User: The target is a YlxR family protein from a Deltaproteobacteria bacterium: MRRGHLPIRTCIGCHQKKRQDELVRLEMTPGGKVIINEKRGKGKRGYYLCPTLNCFTMAKKRSKLAQSLRGEECFLSFKERLSQEGIRGGGS

The starting binder is an antibody Fv, numbered sequentially along each chain: VH: QVQLVQSGAEVKKPGSSVKVSCKASGYTITRLEINWVRQAPGQGLEWIGQILAIDSNTNYNAKFQGRVTITVDKSTTTAYMELSSLRSEDTAVYFCAGEAIFSSPSGLEYWGQGTTVTVSS VL: DIQMTQSPSSLSASVGDRVTITCKASQDISTNVAWYQQKPGKAPKFLIYYASKLGWGVPDRFSGSGSGTDFTLTISSLQPEDFATYFCQQDYDLSITFGQGTKLEIK

Predicted complex (target, then binder):
Amino acid sequence: MRRGHLPIRTCIGCHQKKRQDELVRLEMTPGGKVIINEKRGKGKRGYYLCPTLNCFTMAKKRSKLAQSLRGEECFLSFKERLSQEGIRGGGS
Amino acid sequence: QVQLVQSGAEVKKPGSSVKVSCKASGYTITRLEINWVRQAPGQGLEWIGQILAIDSNTNYNAKFQGRVTITVDKSTTTAYMELSSLRSEDTAVYFCAGEAIFSSPSGLEYWGQGTTVTVSS
Amino acid sequence: DIQMTQSPSSLSASVGDRVTITCKASQDISTNVAWYQQKPGKAPKFLIYYASKLGWGVPDRFSGSGSGTDFTLTISSLQPEDFATYFCQQDYDLSITFGQGTKLEIK
């Protein structure tokens, strides 16, 4: 069964609380770069973001990762992740 | 250096529409968020809306929702703002302003020269 | 919408003066404030972002400070080219808003 519950996390963009499986997981590499890693990293702090461009844009302004999220590689990875959500990236 | 060059002044009648262009050069427009801001005579700055040019994601000021459409043509590196059902209070200078989406600083770093739109009978 | 209220609405000063312009947000917006300078007939010019960081090429006589709801722009020694209207802007929401402006005039 599954009383395994995914933790509730706060989106770093809109600040709403959601289940972890409703969010994209980000982490900071040792070099200070932000990457998407949806496998749980051992001992690595996760940051969570709704799978929308609006929340990505808000996170670039509102979060402690703001400057790290302005990297082109991070953005392109996020867009690719959105296309895996099906219709959500289809507005471009 | 990024430059934003806007279309020329327009004189419009109430009830008509205006479409202002904003051509980006010196930078790929898909690396910009384009914002539209207007300024009525003797007044402050009023944000109209924005477009994230890379995927055409838009957000509008609720005041203009339903009357404004912001678009981008990537092939001509040009953003557009169309405002319909014009009234005399829409008389203003309309600016496009760009924010680079992949770098600092965060803010409206690049501005077009402005386009005067006059709405009169 | 987040309201941004500037004060004063206008101010007279002399070359060499230190001037301070304030901006108050209707809610906590952290440090998400930008400042702009606008001269008559021209587009606004980007000055400050994240409340205190200077834009490219902005003279260091300009400085910004604040967090939460109260923000200031300071010009440490006013130059002739600094007479202009100044706007704050919240950069916290997707729906950005500006203060009403502060006109800085020569005394």

How does it sit on the target?

Expert: All structures and outcomes here are model predictions, untested by experiment. In CDR-H3, VH E99 forms salt bridges with target K61 and R70, and VH F102 lies against target E72 and F75. CDR-H2 meets target L53, N54 and F75, while VH R31 pairs with target E72. CDR-L3 covers target N54, T57, M58, K61 and R62.

User: If the binder carries VH E99M, how does it fare against the starting design?

Expert: Likely on par. Methionine gives up the salt bridges to target K61 and R70 and finds no stable contact, and VL D91 stops packing against K61. The contacts don't explain why this costs so little. The starting design stays.

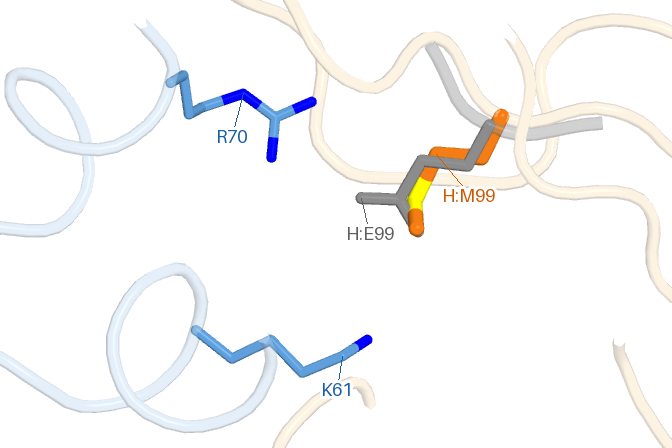
VH E99M beside target K61 and R70, with the old side chain gray, the new one orange and target residues blue. Throughout, dashed lines are the polar contacts of just the one model drawn; only those that persist from model to model count as bonds in the text.

User: Classify the effect of VH N59G on binding: increased, decreased or unchanged?

Expert: Sharply decreased, by prediction. VH N59, in CDR-H2, hydrogen-bonds to target N54, and the variant has no reliable placement on the target. Glycine removes the bonding amide and may also loosen the backbone.

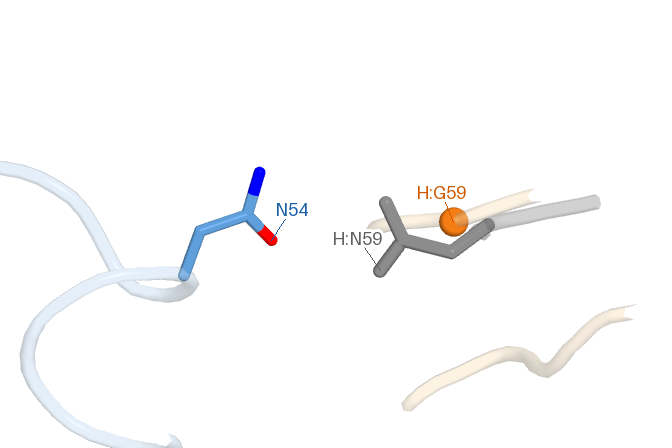
VH N59G with target N54.

User: Is VH N57D an improvement?

Expert: No, it is a large predicted step backward, again without a trustworthy pose. VH N57 rests on target L53 and hydrogen-bonds to N54. Aspartate has a similar shape, but cannot donate a side-chain hydrogen bond and puts a charge beside a leucine. Either could be responsible.

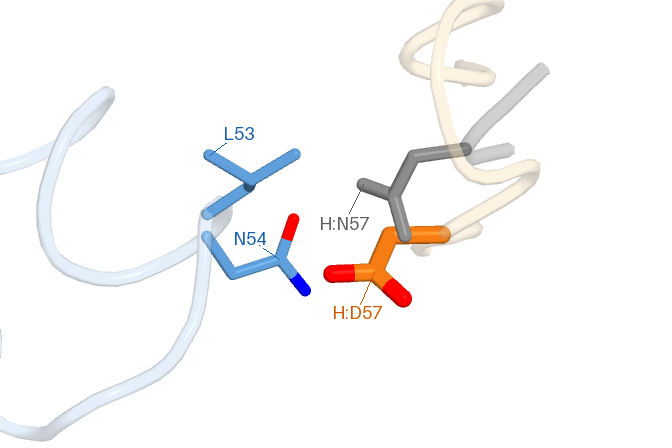
VH N57D with target L53 and N54.

User: VH S104L: keep or toss?

Expert: Keep; predicted binding improves. In CDR-H3, serine only grazes target Q67, while leucine brushes A66, Q67 and R70. Elsewhere, VH E33 gains a salt bridge to target K61, VL Y50 packs against A66, and VL Y92 hydrogen-bonds to H15. VL D91 loses its salt bridge to K61, and VH D55 leaves L53. The benefit may come from the interface resettling, since leucine's own contacts are light. This becomes the best design so far.

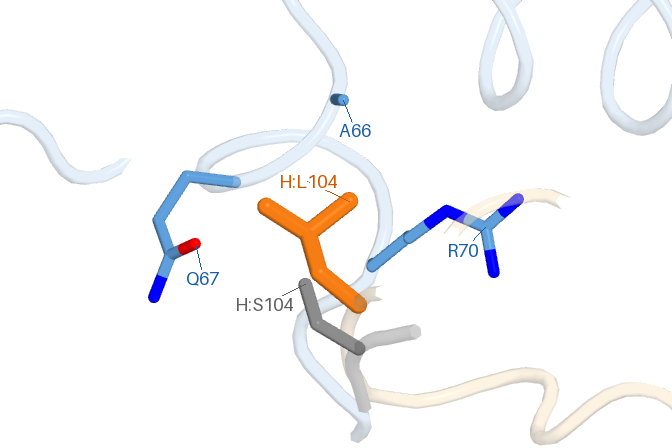
VH S104L with target A66, Q67 and R70.

User: Judge VH L104Q at that same position: does binding drop?

Expert: Yes, it is predicted to drop. Glutamine packs against target Q67 and hydrogen-bonds to it, but VL Y50 loses its packing on target A66, as does VL Y92 on H15. The new bond apparently fails to make up for these losses, so leucine stays.

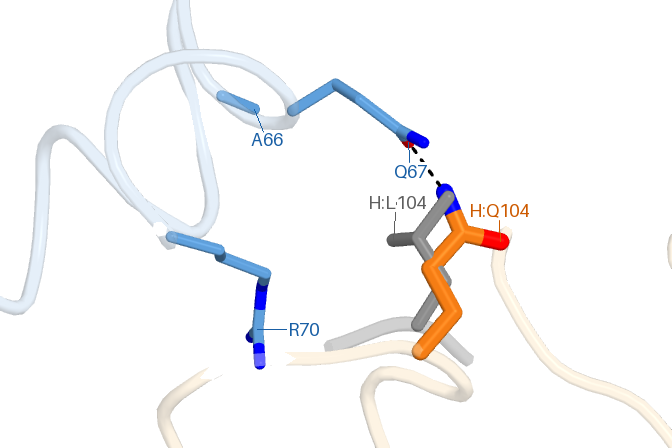
VH L104Q with target A66, Q67 and R70.

User: Does binding rise after VH F102S/P105L/S106K?

Expert: No, it falls steeply in the prediction, and no dependable pose emerges. Before these CDR-H3 replacements, VH F102 covers target G71, E72 and F75, VH P105 skims R70, and VH S106 hydrogen-bonds to R70. Losing the ring, freeing the loop from proline and placing lysine near arginine could each hurt, but their effects cannot be separated.

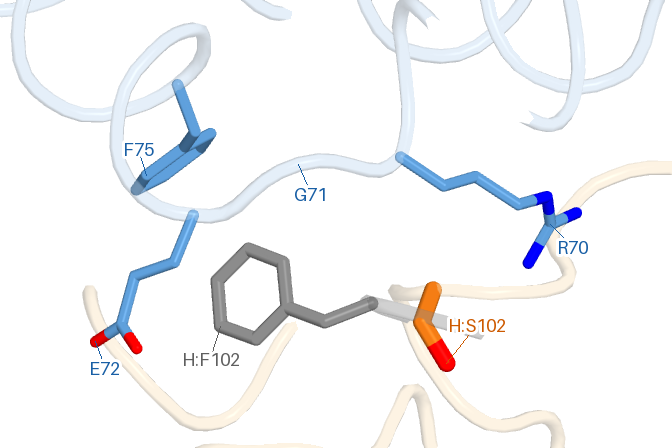
VH F102S, laid onto the earlier design's pose, with target R70, G71, E72 and F75.

User: With VL D93W, how does the binder compare with the best design so far?

Expert: Likely better. By this stage the CDR-L3 aspartate makes only glancing contact with target M58. Tryptophan lies against C14, H15 and M58, and VH D55 returns to target L53. A broad ring plausibly suits these sulfur-containing and aromatic side chains better than a small acid does. The replacement is carried forward.

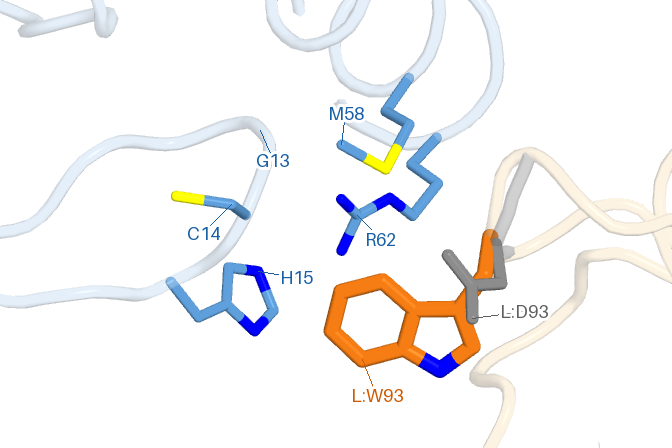
VL D93W with target G13, C14, H15, M58 and R62.

User: How would you classify the effect of VH I101L?

Expert: Predicted binding is essentially unchanged. Both isomers sit at the fringe of target K60 and R70, which may be why the branching matters little. VH L52 loses its packing against target F75 at no evident cost. The replacement is not adopted.

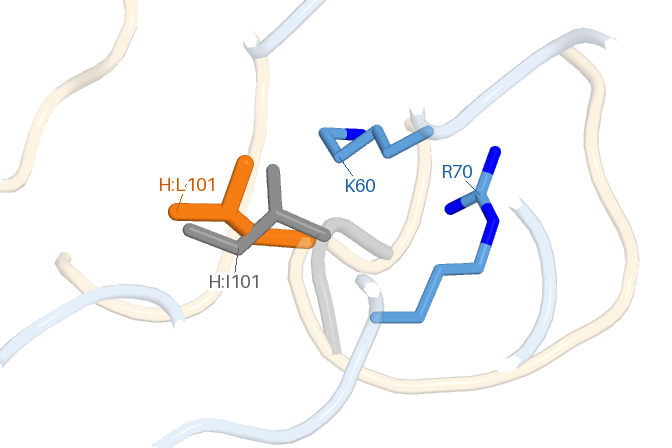
VH I101L with target K60 and R70.

User: Does VH D55A/E99M/I101L improve on the best design so far?

Expert: No, it is expected to be on par. In CDR-H2, VH D55 packs against target L53 and forms a salt bridge with K79; alanine only packs against K79. VH M99 trades the salt bridges to target K61 and R70 for packing on K61. VH L101 still grazes K60 and R70, and VH L52 again leaves F75. These charge pairs appear dispensable, though offsetting effects are possible. The best design so far stands.

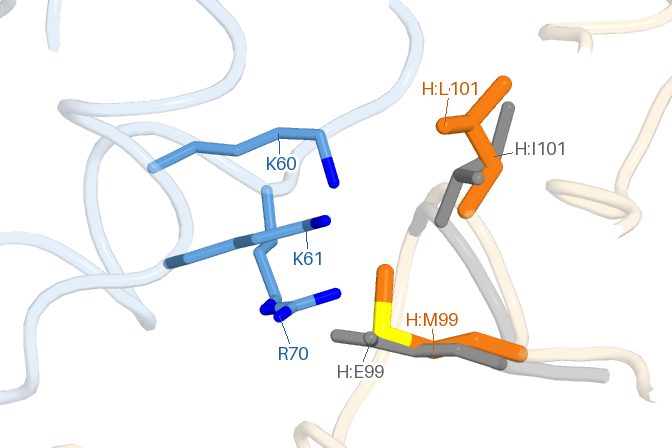
VH E99M and VH I101L with target K60, K61 and R70.

User: Keep or toss VH S56D/I101L together with VL I96Q?

Expert: Keep; modelled binding improves. VH position 56, in CDR-H2, has no lasting target contact as serine or aspartate. VH L101 now makes a backbone hydrogen bond to target K60, and VL Q96, in CDR-L3, just reaches K61, where isoleucine had no stable contact. VH F102 gains packing on target G71, while VH L52 loses F75.

Since VH I101L alone was neutral, the gain probably needs at least one of the other replacements. Added negative charge or polarity might suit this basic target, but neither is tested alone. All three join the best design so far.

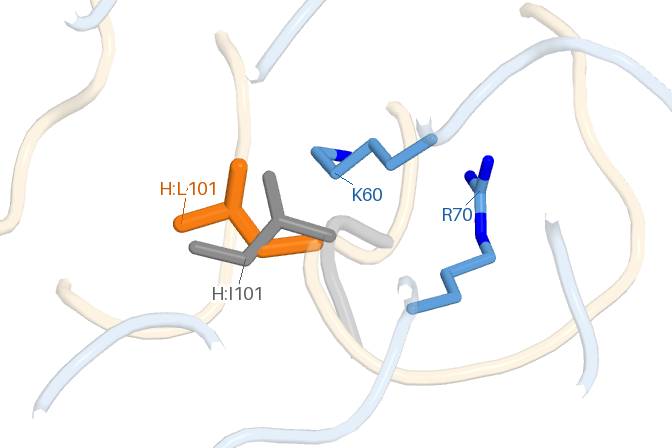
VH I101L with target K60 and R70.

User: Does binding drop with VH L104D/S106A plus VL L94P?

Expert: Yes, the predicted drop is large, and the variant cannot be placed reliably. Beforehand, VH L104 brushes target A66 and R70, VH S106 hydrogen-bonds to R70, and VL L94 nestles against N54, T57 and M58. The replacements add a charge, remove a hydroxyl and constrain CDR-L3 with proline. Any of these could contribute.

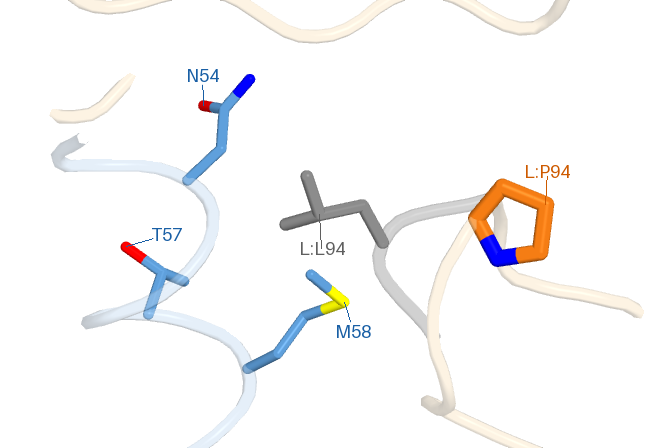
VL L94P, laid onto the earlier design's pose, with target N54, T57 and M58.

User: Determine whether binding rises after VL L94I.

Expert: No, it stays flat in the prediction. Isoleucine meets target N54, T57 and M58 just as leucine does, so this helix face seems to accept either branched hydrophobic shape. Leucine is retained.

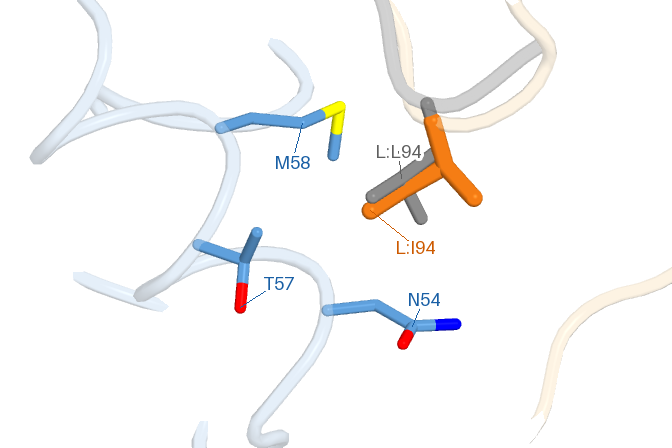
VL L94I with target N54, T57 and M58.

User: How would a binder carrying VL N32T fare?

Expert: Likely worse than the best design so far. In CDR-L1, asparagine hydrogen-bonds to the backbone of target K61, whereas threonine only skims K61 and R62. VL Y50 loses its own bond to that backbone and its packing on R62, and VH F102 loses G71. VL Y50 gains packing on target A66, and VL D91 gains packing and a salt bridge with K61, evidently without compensating. Threonine may be too short to reach the backbone, so asparagine stays.

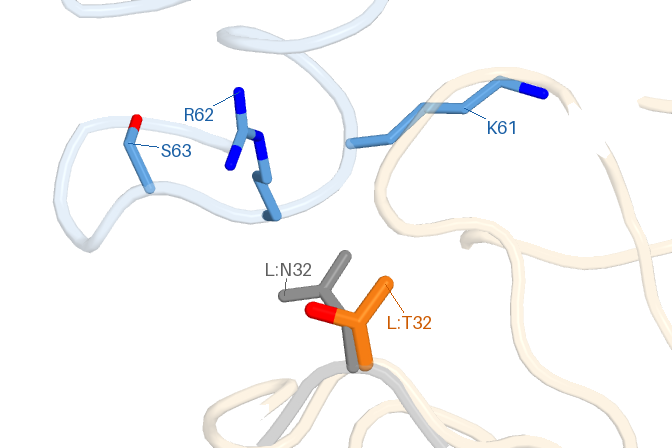
VL N32T with target K61, R62 and S63.

User: Is binding increased, decreased or unchanged by VH F102H?

Expert: Greatly decreased, as modelled, with no credible pose. Phenylalanine spreads over target G71, E72 and F75. Histidine is also aromatic, but smaller and more polar, which suggests that this patch needs a hydrophobic ring. That also fits the earlier variant containing VH F102S.

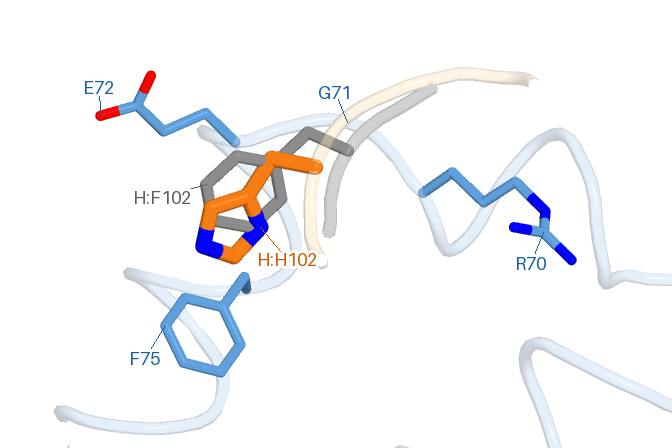
VH F102H with target R70, G71, E72 and F75.

User: Is VH R31V with VL Y92F/L94I an improvement?

Expert: No, it is predicted to be a step backward. Valine in CDR-H1 gives up the salt bridge to target E72. VL F92 keeps the packing on target H15 and R62 and the backbone bond to R62, but loses the hydrogen bond to H15. VL I94 keeps leucine's contacts. VH F102 trades packing on target G71 for R70, and VL Y50 gains A66. As VL L94I alone was neutral, the lost polar contacts are the likelier cause, though their shares are unknown. None is kept.

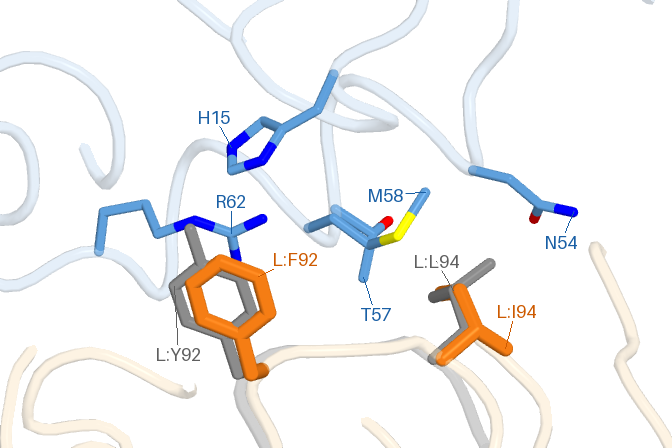
VL Y92F and VL L94I with target H15, N54, T57, M58 and R62.

User: Which design is best overall?

Expert: The one from round ten, with VH S56D/I101L/S104L and VL D93W/I96Q. It is predicted to bind far better than the start, with a confidently modelled interface.

Its sequence is: VH: QVQLVQSGAEVKKPGSSVKVSCKASGYTITRLEINWVRQAPGQGLEWIGQILAIDDNTNYNAKFQGRVTITVDKSTTTAYMELSSLRSEDTAVYFCAGEALFSLPSGLEYWGQGTTVTVSS VL: DIQMTQSPSSLSASVGDRVTITCKASQDISTNVAWYQQKPGKAPKFLIYYASKLGWGVPDRFSGSGSGTDFTLTISSLQPEDFATYFCQQDYWLSQTFGQGTKLEIK

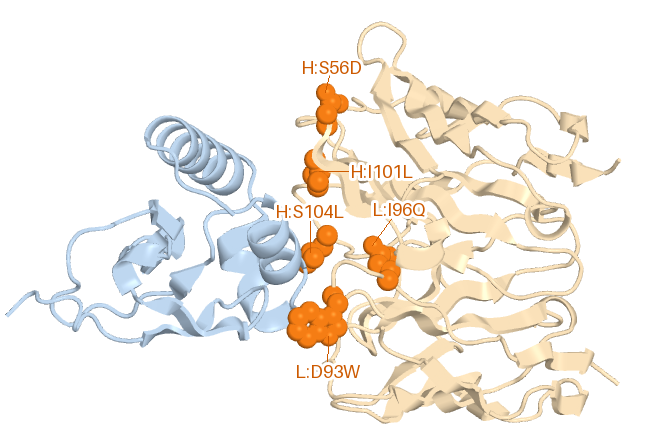
The final complex, with the target pale blue, the binder pale orange and side chains that differ from the start as orange spheres.

User: What does this target want from a binder?

Expert: The predictions favor hydrophobic packing supported by well-placed neutral amides. That means phenylalanine at VH 102 against target G71, E72 and F75, tryptophan at VL 93 against C14 and M58, and leucine or isoleucine at VL 94 against N54, T57 and M58. VH 104 does better with leucine than with serine or glutamine. Asparagines belong at VH 57 and 59, facing target N54, and at VL 32, facing the K61 backbone.

With less certainty, since they were changed only in groups, the predictions favor keeping VH R31 for target E72, VH S106 for R70 and VL Y92 for H15, along with VH D56 and L101 and VL Q96 as a set. The salt bridges from VH E99, and perhaps VH D55, seem less important. The clearest things to avoid are a polar residue at VH 102, aspartate at VH 57, glycine at VH 59 and threonine at VL 32.